The target is ribosomal protein bL20 from Coxiella burnetii: MPRVKRGVTARARHKKVLTKAKGYYGARSRVFRVAKQAVIKAAQYAYRDRKQRKRQFRALWIVRINAAAREHGLSYSRLINGLMKASVAIDRKNLAELAVYDKAAFGKLAEKAKQALGG

The starting binder is an antibody Fv: VH: EVQLVESGAEVKKPGSSVKVSCKASGYNFNSYALHWVRQAPGQGLEWMGGILAVIDSAYYAQKFQGRVTITADESTSTAYMELSSLRSEDTAVYYCARYYSGDHGALDVWGQGTTVTVSS VL: QSALTQPASVSGSLGQSVTISCTGTSSDVGRYSGVSWYQQHPGKAPNLMIYENTRQSGVSNRFSGSKSGNTASLTISGLQAEDEADYYCSSEPGFIQIVFGGGTKLTVL

Folding the sequences together gives this model.
């Protein structure tokens, strides 16, 4: 399943695209983050620098989450999609920290994701 | 409209326990963690702990570990904070708040506060 | 538990600007794009004003947040009487853990 780029939000999740983003976690909260990133036109170069730094941190978080998800029979993408379908609003930073510092709680989230994916 | 409504004020004796409730409405209770913050008279905000109800996982500040228990009832969209072995310095306003997660966590919706007074 | 450092009080005259600082470490303030800022009027619950460097919906554009290194700042321009309140910064040093600054009382002269 293609990952909806939410830019957290993005992308809001996609939301998706859309608003979609899909996202359901505090729709107001997602709009808040997206609006913050989108409105600062005069700081466009500062925005690009923050965006680049954010990408580097996200990559590290994704590696940690993917490793932990594999212990539960899930890929990163399936974990994220399952959590989205279960309406669990947890960001990648906290998910990555949970994977390291509370493996039992991460396992419970993985179980919720599996259940939401039909399995 | 997102709302958190807490239980009423309490007067307690030292050594007893108090349990404050926080009823959520206007959003999916299982989609967000719910946290507890207290404020003693004339003092600042002090984080006590939080719970992610969907997996029944609670987390506590080290200062309160062993004295505080945070629980949630998904069916009533209600969180609870119980503080035991009360002392006079536990006199404070106790707030529940919804945990919003982004790059760092924040508390975006607050209850009205529950005043707990501990006196002999 | 680490605490964020804020000045105990700041003051400014109507129409002026003030800045409230919030200093932490690389593991709390420094690791994020910004901190959260809460406003609390006497007898009321705190209200989230700024998340990272973005205003919450409905918050006046007179409020802005910024960060440099391990110090975040809340700037309030065009001070009005209703801005007189306590202001708290917060960040997240570890999983789900919230840490607050000690609070700053703003007095509008």
């Amino acid at each position: 399943m293609p990952r909806v780029k939410r830019g957290v939000t993005a992308r809001a999740r996609h939301k998706k695209v859309l608003t979609k983003a899909k996202g359901y976690y505090g729709a107001r909260s997602r709009v808040f983050r997206v609006a913050k990133q989108a409105v600062i036109k005069a700081a466009q170069y500062a925005y690009r620098d923050r965006k680049q730094r954010k990408r580097q941190f996200r990559a590290l978080w994704i590696v940690r989450i993917n490793a932990a998800a594999r212990e539960h029979g899930l890929s990163y993408s399936r974990l994220i999609n399952g959590l989205m379908k279960a309406s669990v609003a947890i960001d990648r930073k906290n998910l990555a920290e949970l994977a390291v510092y509370d493996k039992a709680a991460f396992g419970k989230l993985a179980e919720k994701a599996k259940q939401a994916l039909g399995g | 409209e997102v709302q958190l409504v807490e239980s009423g004020a309490e007067v307690k004796k030292p050594g007893s326990s108090v349990k404050v409730s926080c009823k959520a409405s206007g959003y999916n209770f299982n989609s967000y963690a719910l946290h507890w913050v207290r404020q003693a008279p004339g003092q600042g905000l002090e984080w006590m702990g939080g719970i992610l109800a969907v997996i029944d996982s609670a987390y506590y500040a080290q200062k309160f570990q062993g004295r505080v228990t945070i629980t949630a009832d998904e069916s009533t969209s209600t969180a609870y904070m119980e503080l035991s072995s009360l002392r006079s310095e536990d006199t404070a306003v106790y707030y529940c708040a919804r945990y919003y997660s982004g790059d760092h966590g924040a508390l975006d919706v607050w209850g009205q506060g529950t005043t707990v007074t501990v006196s002999s | 538990q680490s605490a964020l450092t804020q000045p105990a009080s700041v003051s400014g005259s109507l129409g002026q600007s003030v800045t409230i600082s919030c200093t932490g470490t690389s593991s709390d303030v420094g690791r994020y794009s910004g901190v959260s800022w809460y406003q609390q009027h006497p007898g009321k619950a705190p209200n989230l004003m700024i998340y990272e460097n973005t205003r919450q919906s409905g918050v006046s554009n007179r409020f802005s947040g910024s960060k440099s290194g391990n110090t975040a700042s809340l700037t309030i321009s065009g001070l009005q009487a209703e801005d007189e309140a306590d202001y708290y910064c917060s960040s997240e040093p570890g999983f789900i853990q919230i840490v607050f600054g000690g609070g700053t009382k703003l007095t509008v002269l």

The site combines a target loop, Ser87 to Asp91, with nearby helices. These offer hydrophobic side chains (Phe57, Trp61, Leu98, Tyr101, Leu109) among polar and charged ones (Lys54, Lys93, Asn94, Glu97). Antibody residues are labelled HC for heavy chain or LC for light chain and numbered sequentially along each; unlabelled residues belong to the target. All structures and binding effects here are computed, not measured.

Round one puts leucine in place of HC His104, which appears beneficial to predicted binding. The histidine has no steady contact, whereas leucine rests against Trp61 and Lys93. The pose shifts, bringing LC Tyr32 onto Phe57 and Trp61, so better hydrophobic packing plausibly outweighs a lost salt bridge from LC Arg31 to Glu97. This becomes the working design.

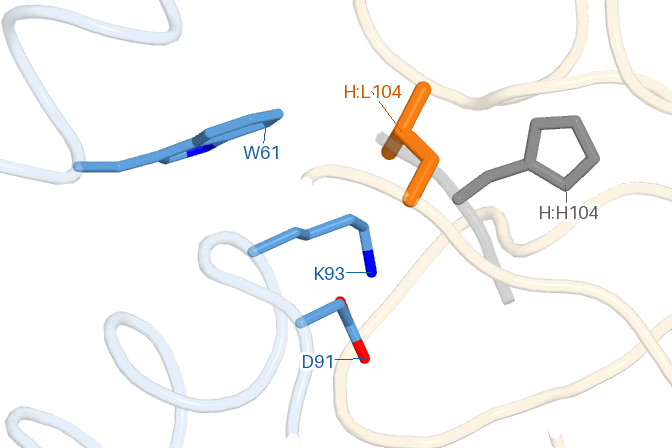
Leucine (orange) in place of HC His104 (gray, overlaid on the new pose), with target Trp61, Asp91 and Lys93 in blue. Here and below, any dashes link polar atoms that lie close in one sampled model; only those that persist from model to model count as bonds in the text.

Round two builds a variant with aspartate in place of LC Gly34, and it is the weaker predicted binder. Aspartate forms a salt bridge with Lys54 where glycine had no steady partner, but HC contacts with Ala89, Lys108 and Lys112 are lost. That seems a poor trade, and glycine stays.

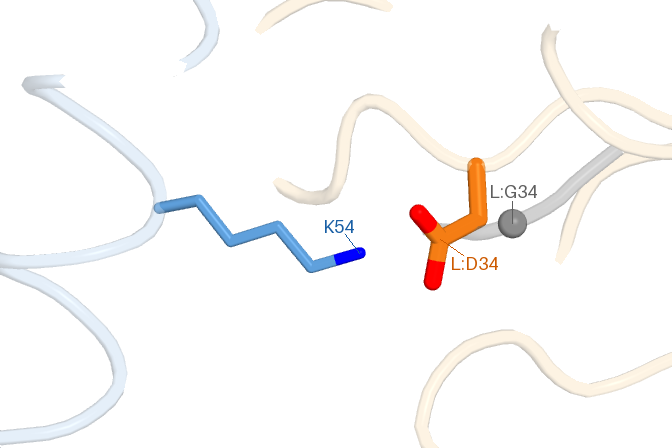
Aspartate in place of LC Gly34, with Lys54.

Round three combines aspartate in place of LC Gly34, lysine in place of LC Glu92 and valine in place of LC Phe95. Its binding is expected to come out level with the working design. The aspartate only grazes the target, the lysine gives up a hydrogen bond to Asn94, and valine still covers Glu97, Leu98 and Tyr101. Gains and losses may cancel, and nothing is kept.

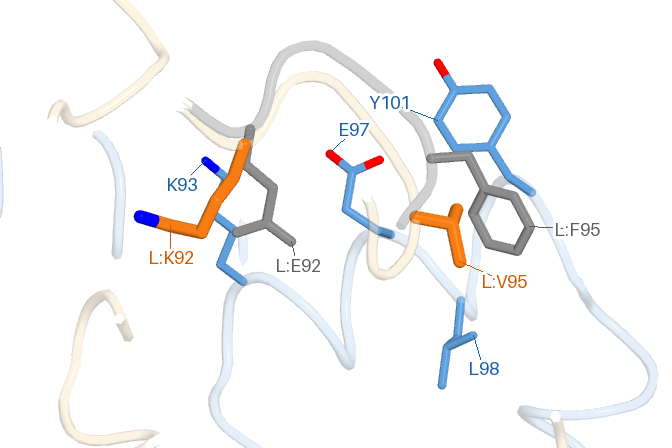
Valine in place of LC Phe95 and lysine in place of LC Glu92, with Lys93, Glu97, Leu98 and Tyr101.

In round four, valine in place of HC Ile55 with glutamate in place of LC Gln97 is probably detrimental to modelled binding. The shorter valine holds Lys108 and Leu109 but loses Ala105, while LC position 97 has no steady contact either way. HC Leu104 also leaves Trp61 and Lys93. Reduced packing may be responsible, and both mutations are dropped.

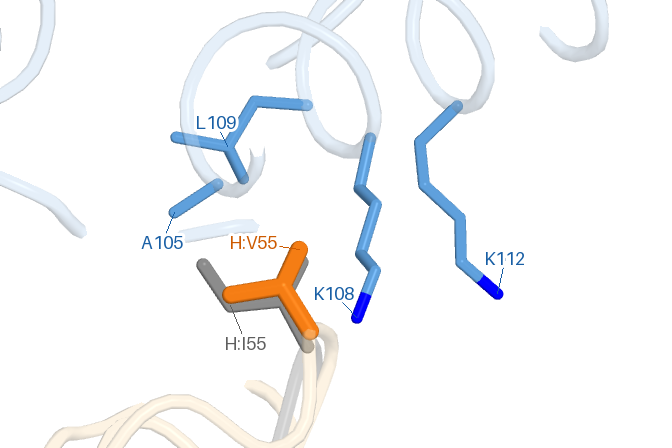
Valine in place of HC Ile55, with Ala105, Lys108, Leu109 and Lys112.

Round five, with phenylalanine in place of HC Ile55 and glutamine in place of HC Asp103, appears severely detrimental to predicted binding. No reliable structure of the complex emerges, so the new contacts are unknown. The ring may not fit isoleucine's spot on the helix, and glutamine cannot reproduce aspartate's salt bridge to Arg58, but neither can be singled out. The working design stands.

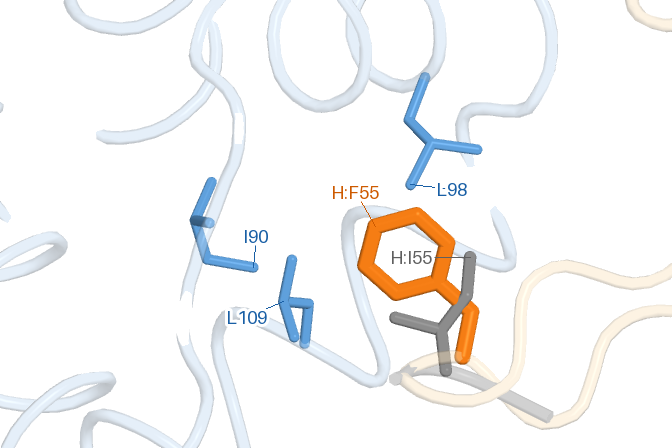
Phenylalanine in place of HC Ile55, with Ile90, Leu98 and Leu109.

The round six variant carries threonine in place of HC Asn28, proline in place of HC Tyr99 and serine in place of HC Asp103. It is the stronger predicted binder and becomes the working design. The tyrosine's hydrogen bond to Asn94 and the aspartate's salt bridge disappear, and none of the new residues makes firm contact. However, the pose shifts: HC Gly102 forms a backbone-to-backbone hydrogen bond with Asp91, HC Leu104 meets Asn94, and LC Arg31 regains Glu97. The benefit therefore looks indirect.

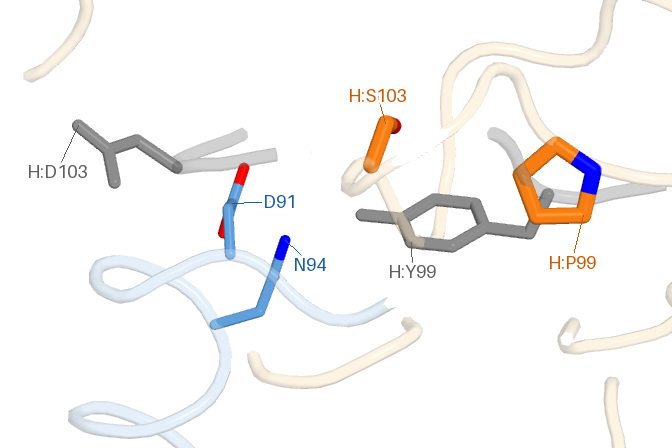
Serine in place of HC Asp103 and proline in place of HC Tyr99, with Asp91 and Asn94.

Round seven tests isoleucine in place of HC Val54 and valine in place of LC Phe95, a pair predicted to finish even with the working design. Isoleucine lies against Lys112 just as valine did. The LC valine loses Asn94 and a backbone hydrogen bond but retains packing with Glu97, Leu98 and Tyr101, suggesting that a ring is optional. Neither is adopted.

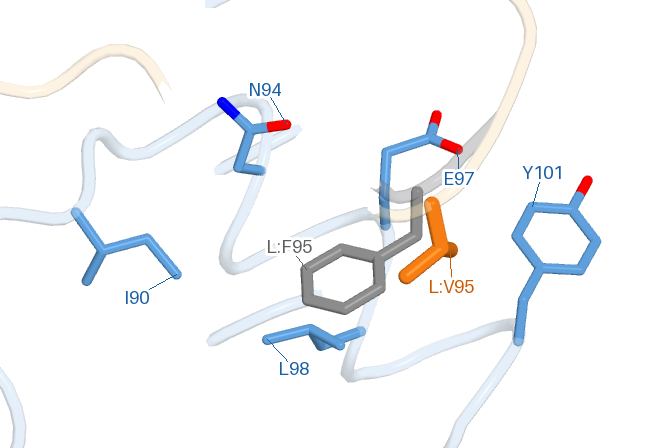
Valine in place of LC Phe95, with Ile90, Asn94, Glu97, Leu98 and Tyr101.

In round eight, glycine in place of HC Ser101 is predicted to benefit binding. Both residues merely brush Ala89, but the pose moves so that HC Val54 reaches Val88 and HC Ser103 gains a backbone hydrogen bond to Asn94. Glycine allows backbone angles that other residues resist, which may help this loop settle. It is carried forward.

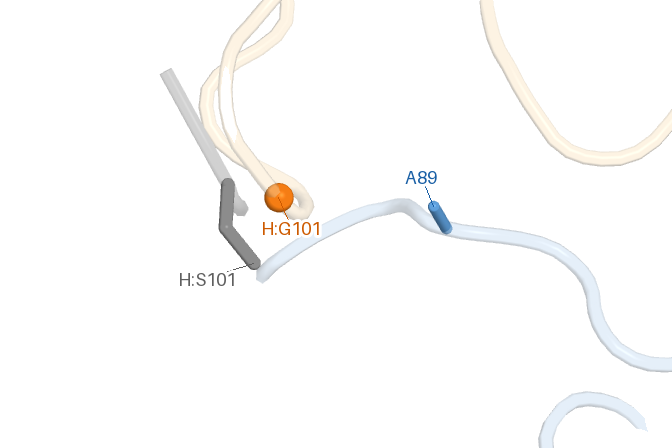
Glycine in place of HC Ser101, with Ala89.

Round nine returns to aspartate in place of LC Gly34, which now appears inconsequential for predicted binding. It skims Lys93 with no salt bridge to Lys54, while LC Arg31 trades its bridge with Glu97 for packing against Phe57. The effect of this mutation seems to depend on its surroundings, and it is left out.

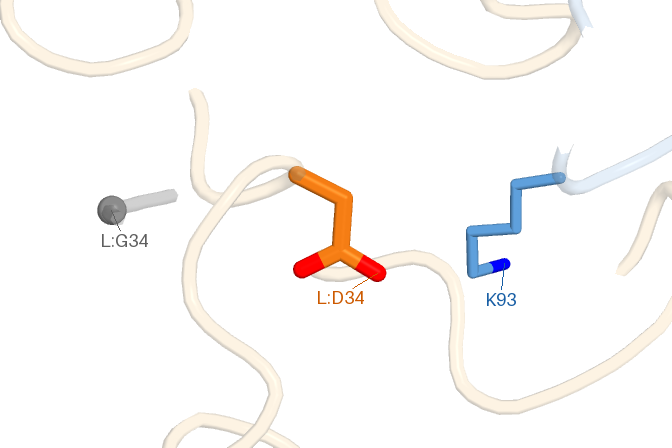
Aspartate in place of LC Gly34, with Lys93.

Round ten builds in isoleucine in place of both HC Thr28 and LC Val29, giving a slightly stronger predicted binder and a new working design. HC Ile28 lightly touches Ser87, and LC position 29 still has no steady contact. In the shifted pose, LC Tyr32 leaves Lys93 for Lys54 and Phe57. The contacts do not reveal which mutation helps.

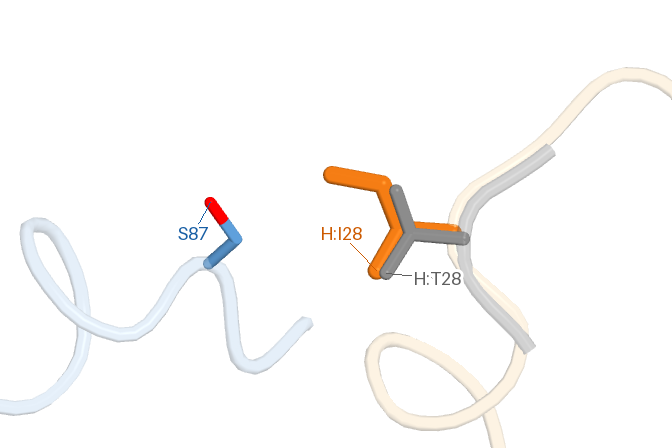
Isoleucine in place of HC Thr28, with Ser87.

Round eleven tries glutamine in place of HC Ile55, which is expected to fall far behind the working design. Isoleucine sits against Ala105, Lys108 and Leu109; with glutamine, the antibody cannot be placed with any certainty. A polar amide presumably suits this greasy patch poorly, and isoleucine remains.

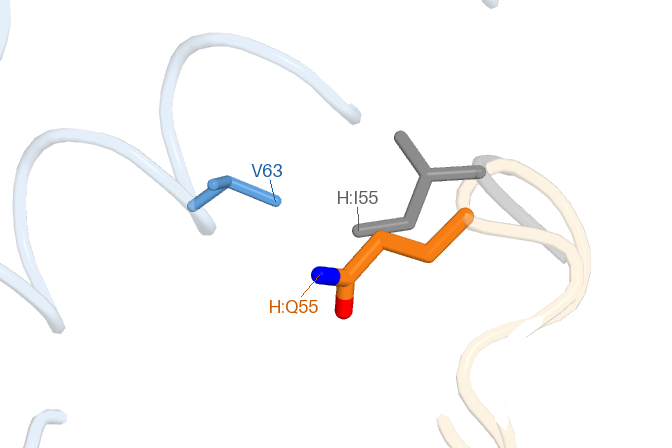
Glutamine in place of HC Ile55, with Val63.

Round twelve brings tyrosine in place of HC Val54, methionine in place of HC Gly102 and arginine in place of HC Leu104. Together they are predicted to be highly detrimental and are discarded. Tyrosine contacts Val88 and Ile90 instead of Lys112. Methionine lies along Ala89 to Asp91 but lacks glycine's backbone hydrogen bond. Arginine bonds with Asn94 and Glu97, yet brings its positive charge near Lys93. Bulk and repulsion may outweigh the added contacts.

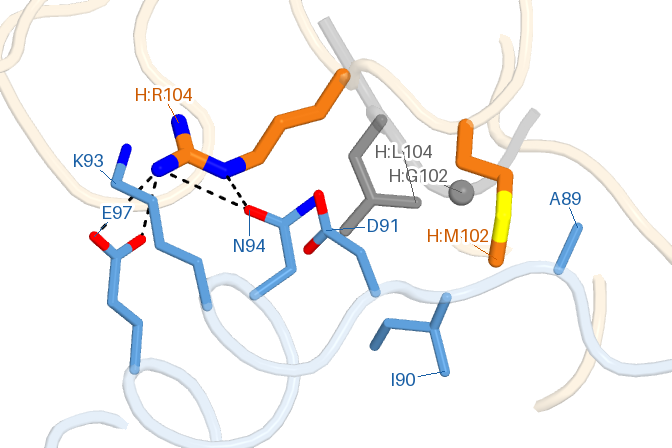
Methionine in place of HC Gly102 and arginine in place of HC Leu104, with Ala89, Ile90, Asp91, Lys93, Asn94 and Glu97.

In round thirteen, phenylalanine in place of HC Leu104 appears detrimental to modelled binding. Leucine nestles against Asn94, whereas the ring hardly reaches it, and HC Tyr59 loses its packing with Tyr101. Shape seems to matter as well as hydrophobicity, and leucine is retained.

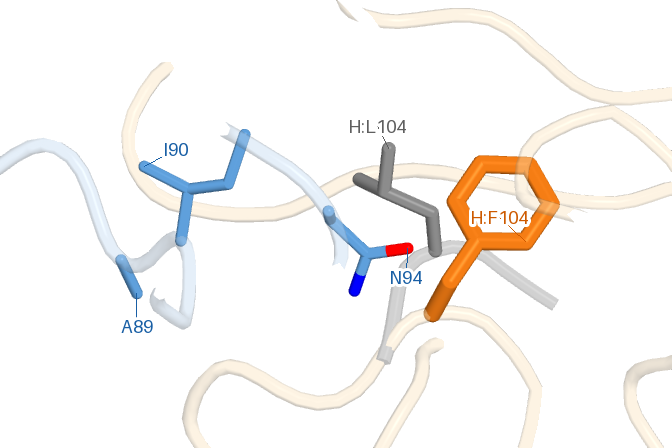
Phenylalanine in place of HC Leu104, with Ala89, Ile90 and Asn94.

The round fourteen variant has phenylalanine in place of HC Ile28, tyrosine in place of HC Gly102 and lysine in place of LC Gly94. It is the weaker predicted binder and is set aside. Phenylalanine leans on Ser87, tyrosine covers Ala89 to Asp91 with the backbone hydrogen bond intact, and lysine, like glycine before it, only grazes Glu97. The cost may lie elsewhere, as LC Tyr32 loses Trp61 and LC Glu92 loses its salt bridge with Lys93.

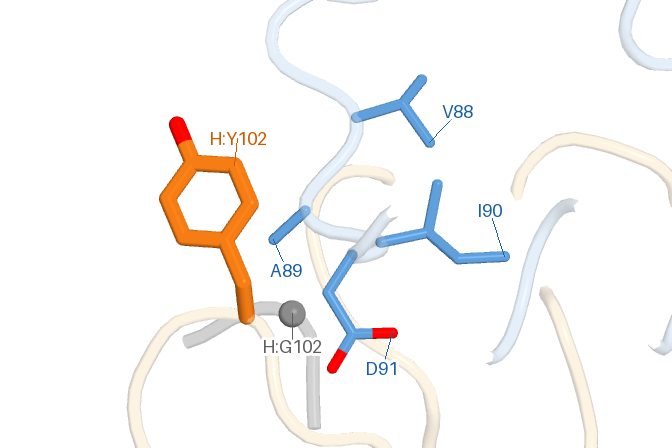
Tyrosine in place of HC Gly102, with Val88, Ala89, Ile90 and Asp91.

The best design overall is the one from round ten, predicted to bind far better than the start. It carries HC Ile28, HC Pro99, HC Gly101, HC Ser103, HC Leu104 and LC Ile29: VH: EVQLVESGAEVKKPGSSVKVSCKASGYIFNSYALHWVRQAPGQGLEWMGGILAVIDSAYYAQKFQGRVTITADESTSTAYMELSSLRSEDTAVYYCARPYGGSLGALDVWGQGTTVTVSS VL: QSALTQPASVSGSLGQSVTISCTGTSSDIGRYSGVSWYQQHPGKAPNLMIYENTRQSGVSNRFSGSKSGNTASLTISGLQAEDEADYYCSSEPGFIQIVFGGGTKLTVL

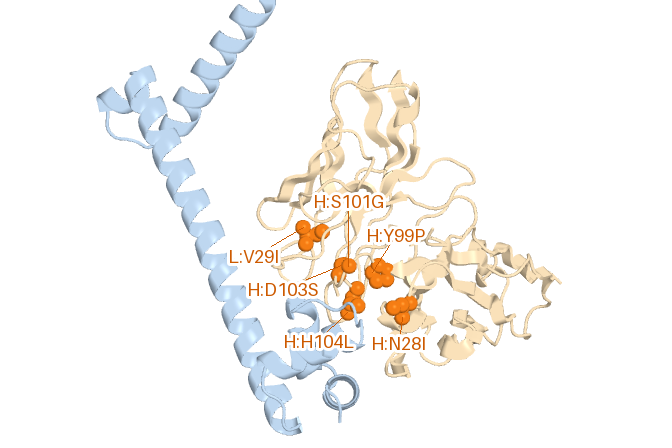
The final complex, with the target in pale blue, the antibody in pale orange and the mutated side chains as orange spheres.

For this target, the predictions favor well-fitted hydrophobic side chains against the helices. The clearest cases are isoleucine at HC 55, on Ala105, Lys108 and Leu109, and leucine at HC 104, beside Asn94. Aromatic LC Tyr32 covers Phe57 and Trp61, while LC Phe95 covers Leu98 and Tyr101, where valine also seems tolerated.

Along the target loop, they favor backbone hydrogen bonds from HC Ser31 and HC Gly102, with small residues at HC 101 to 103. Salt bridges from LC Arg31 to Glu97 and LC Glu92 to Lys93, plus a hydrogen bond from HC Tyr59 to Asp102, round out the modelled interface. The predictions argue against glutamine at HC 55 and rings at HC 104. Less certainly, because these changes came only in combinations, they also disfavor resizing HC 55, adding bulk at HC 102 and placing a positive charge at HC 104.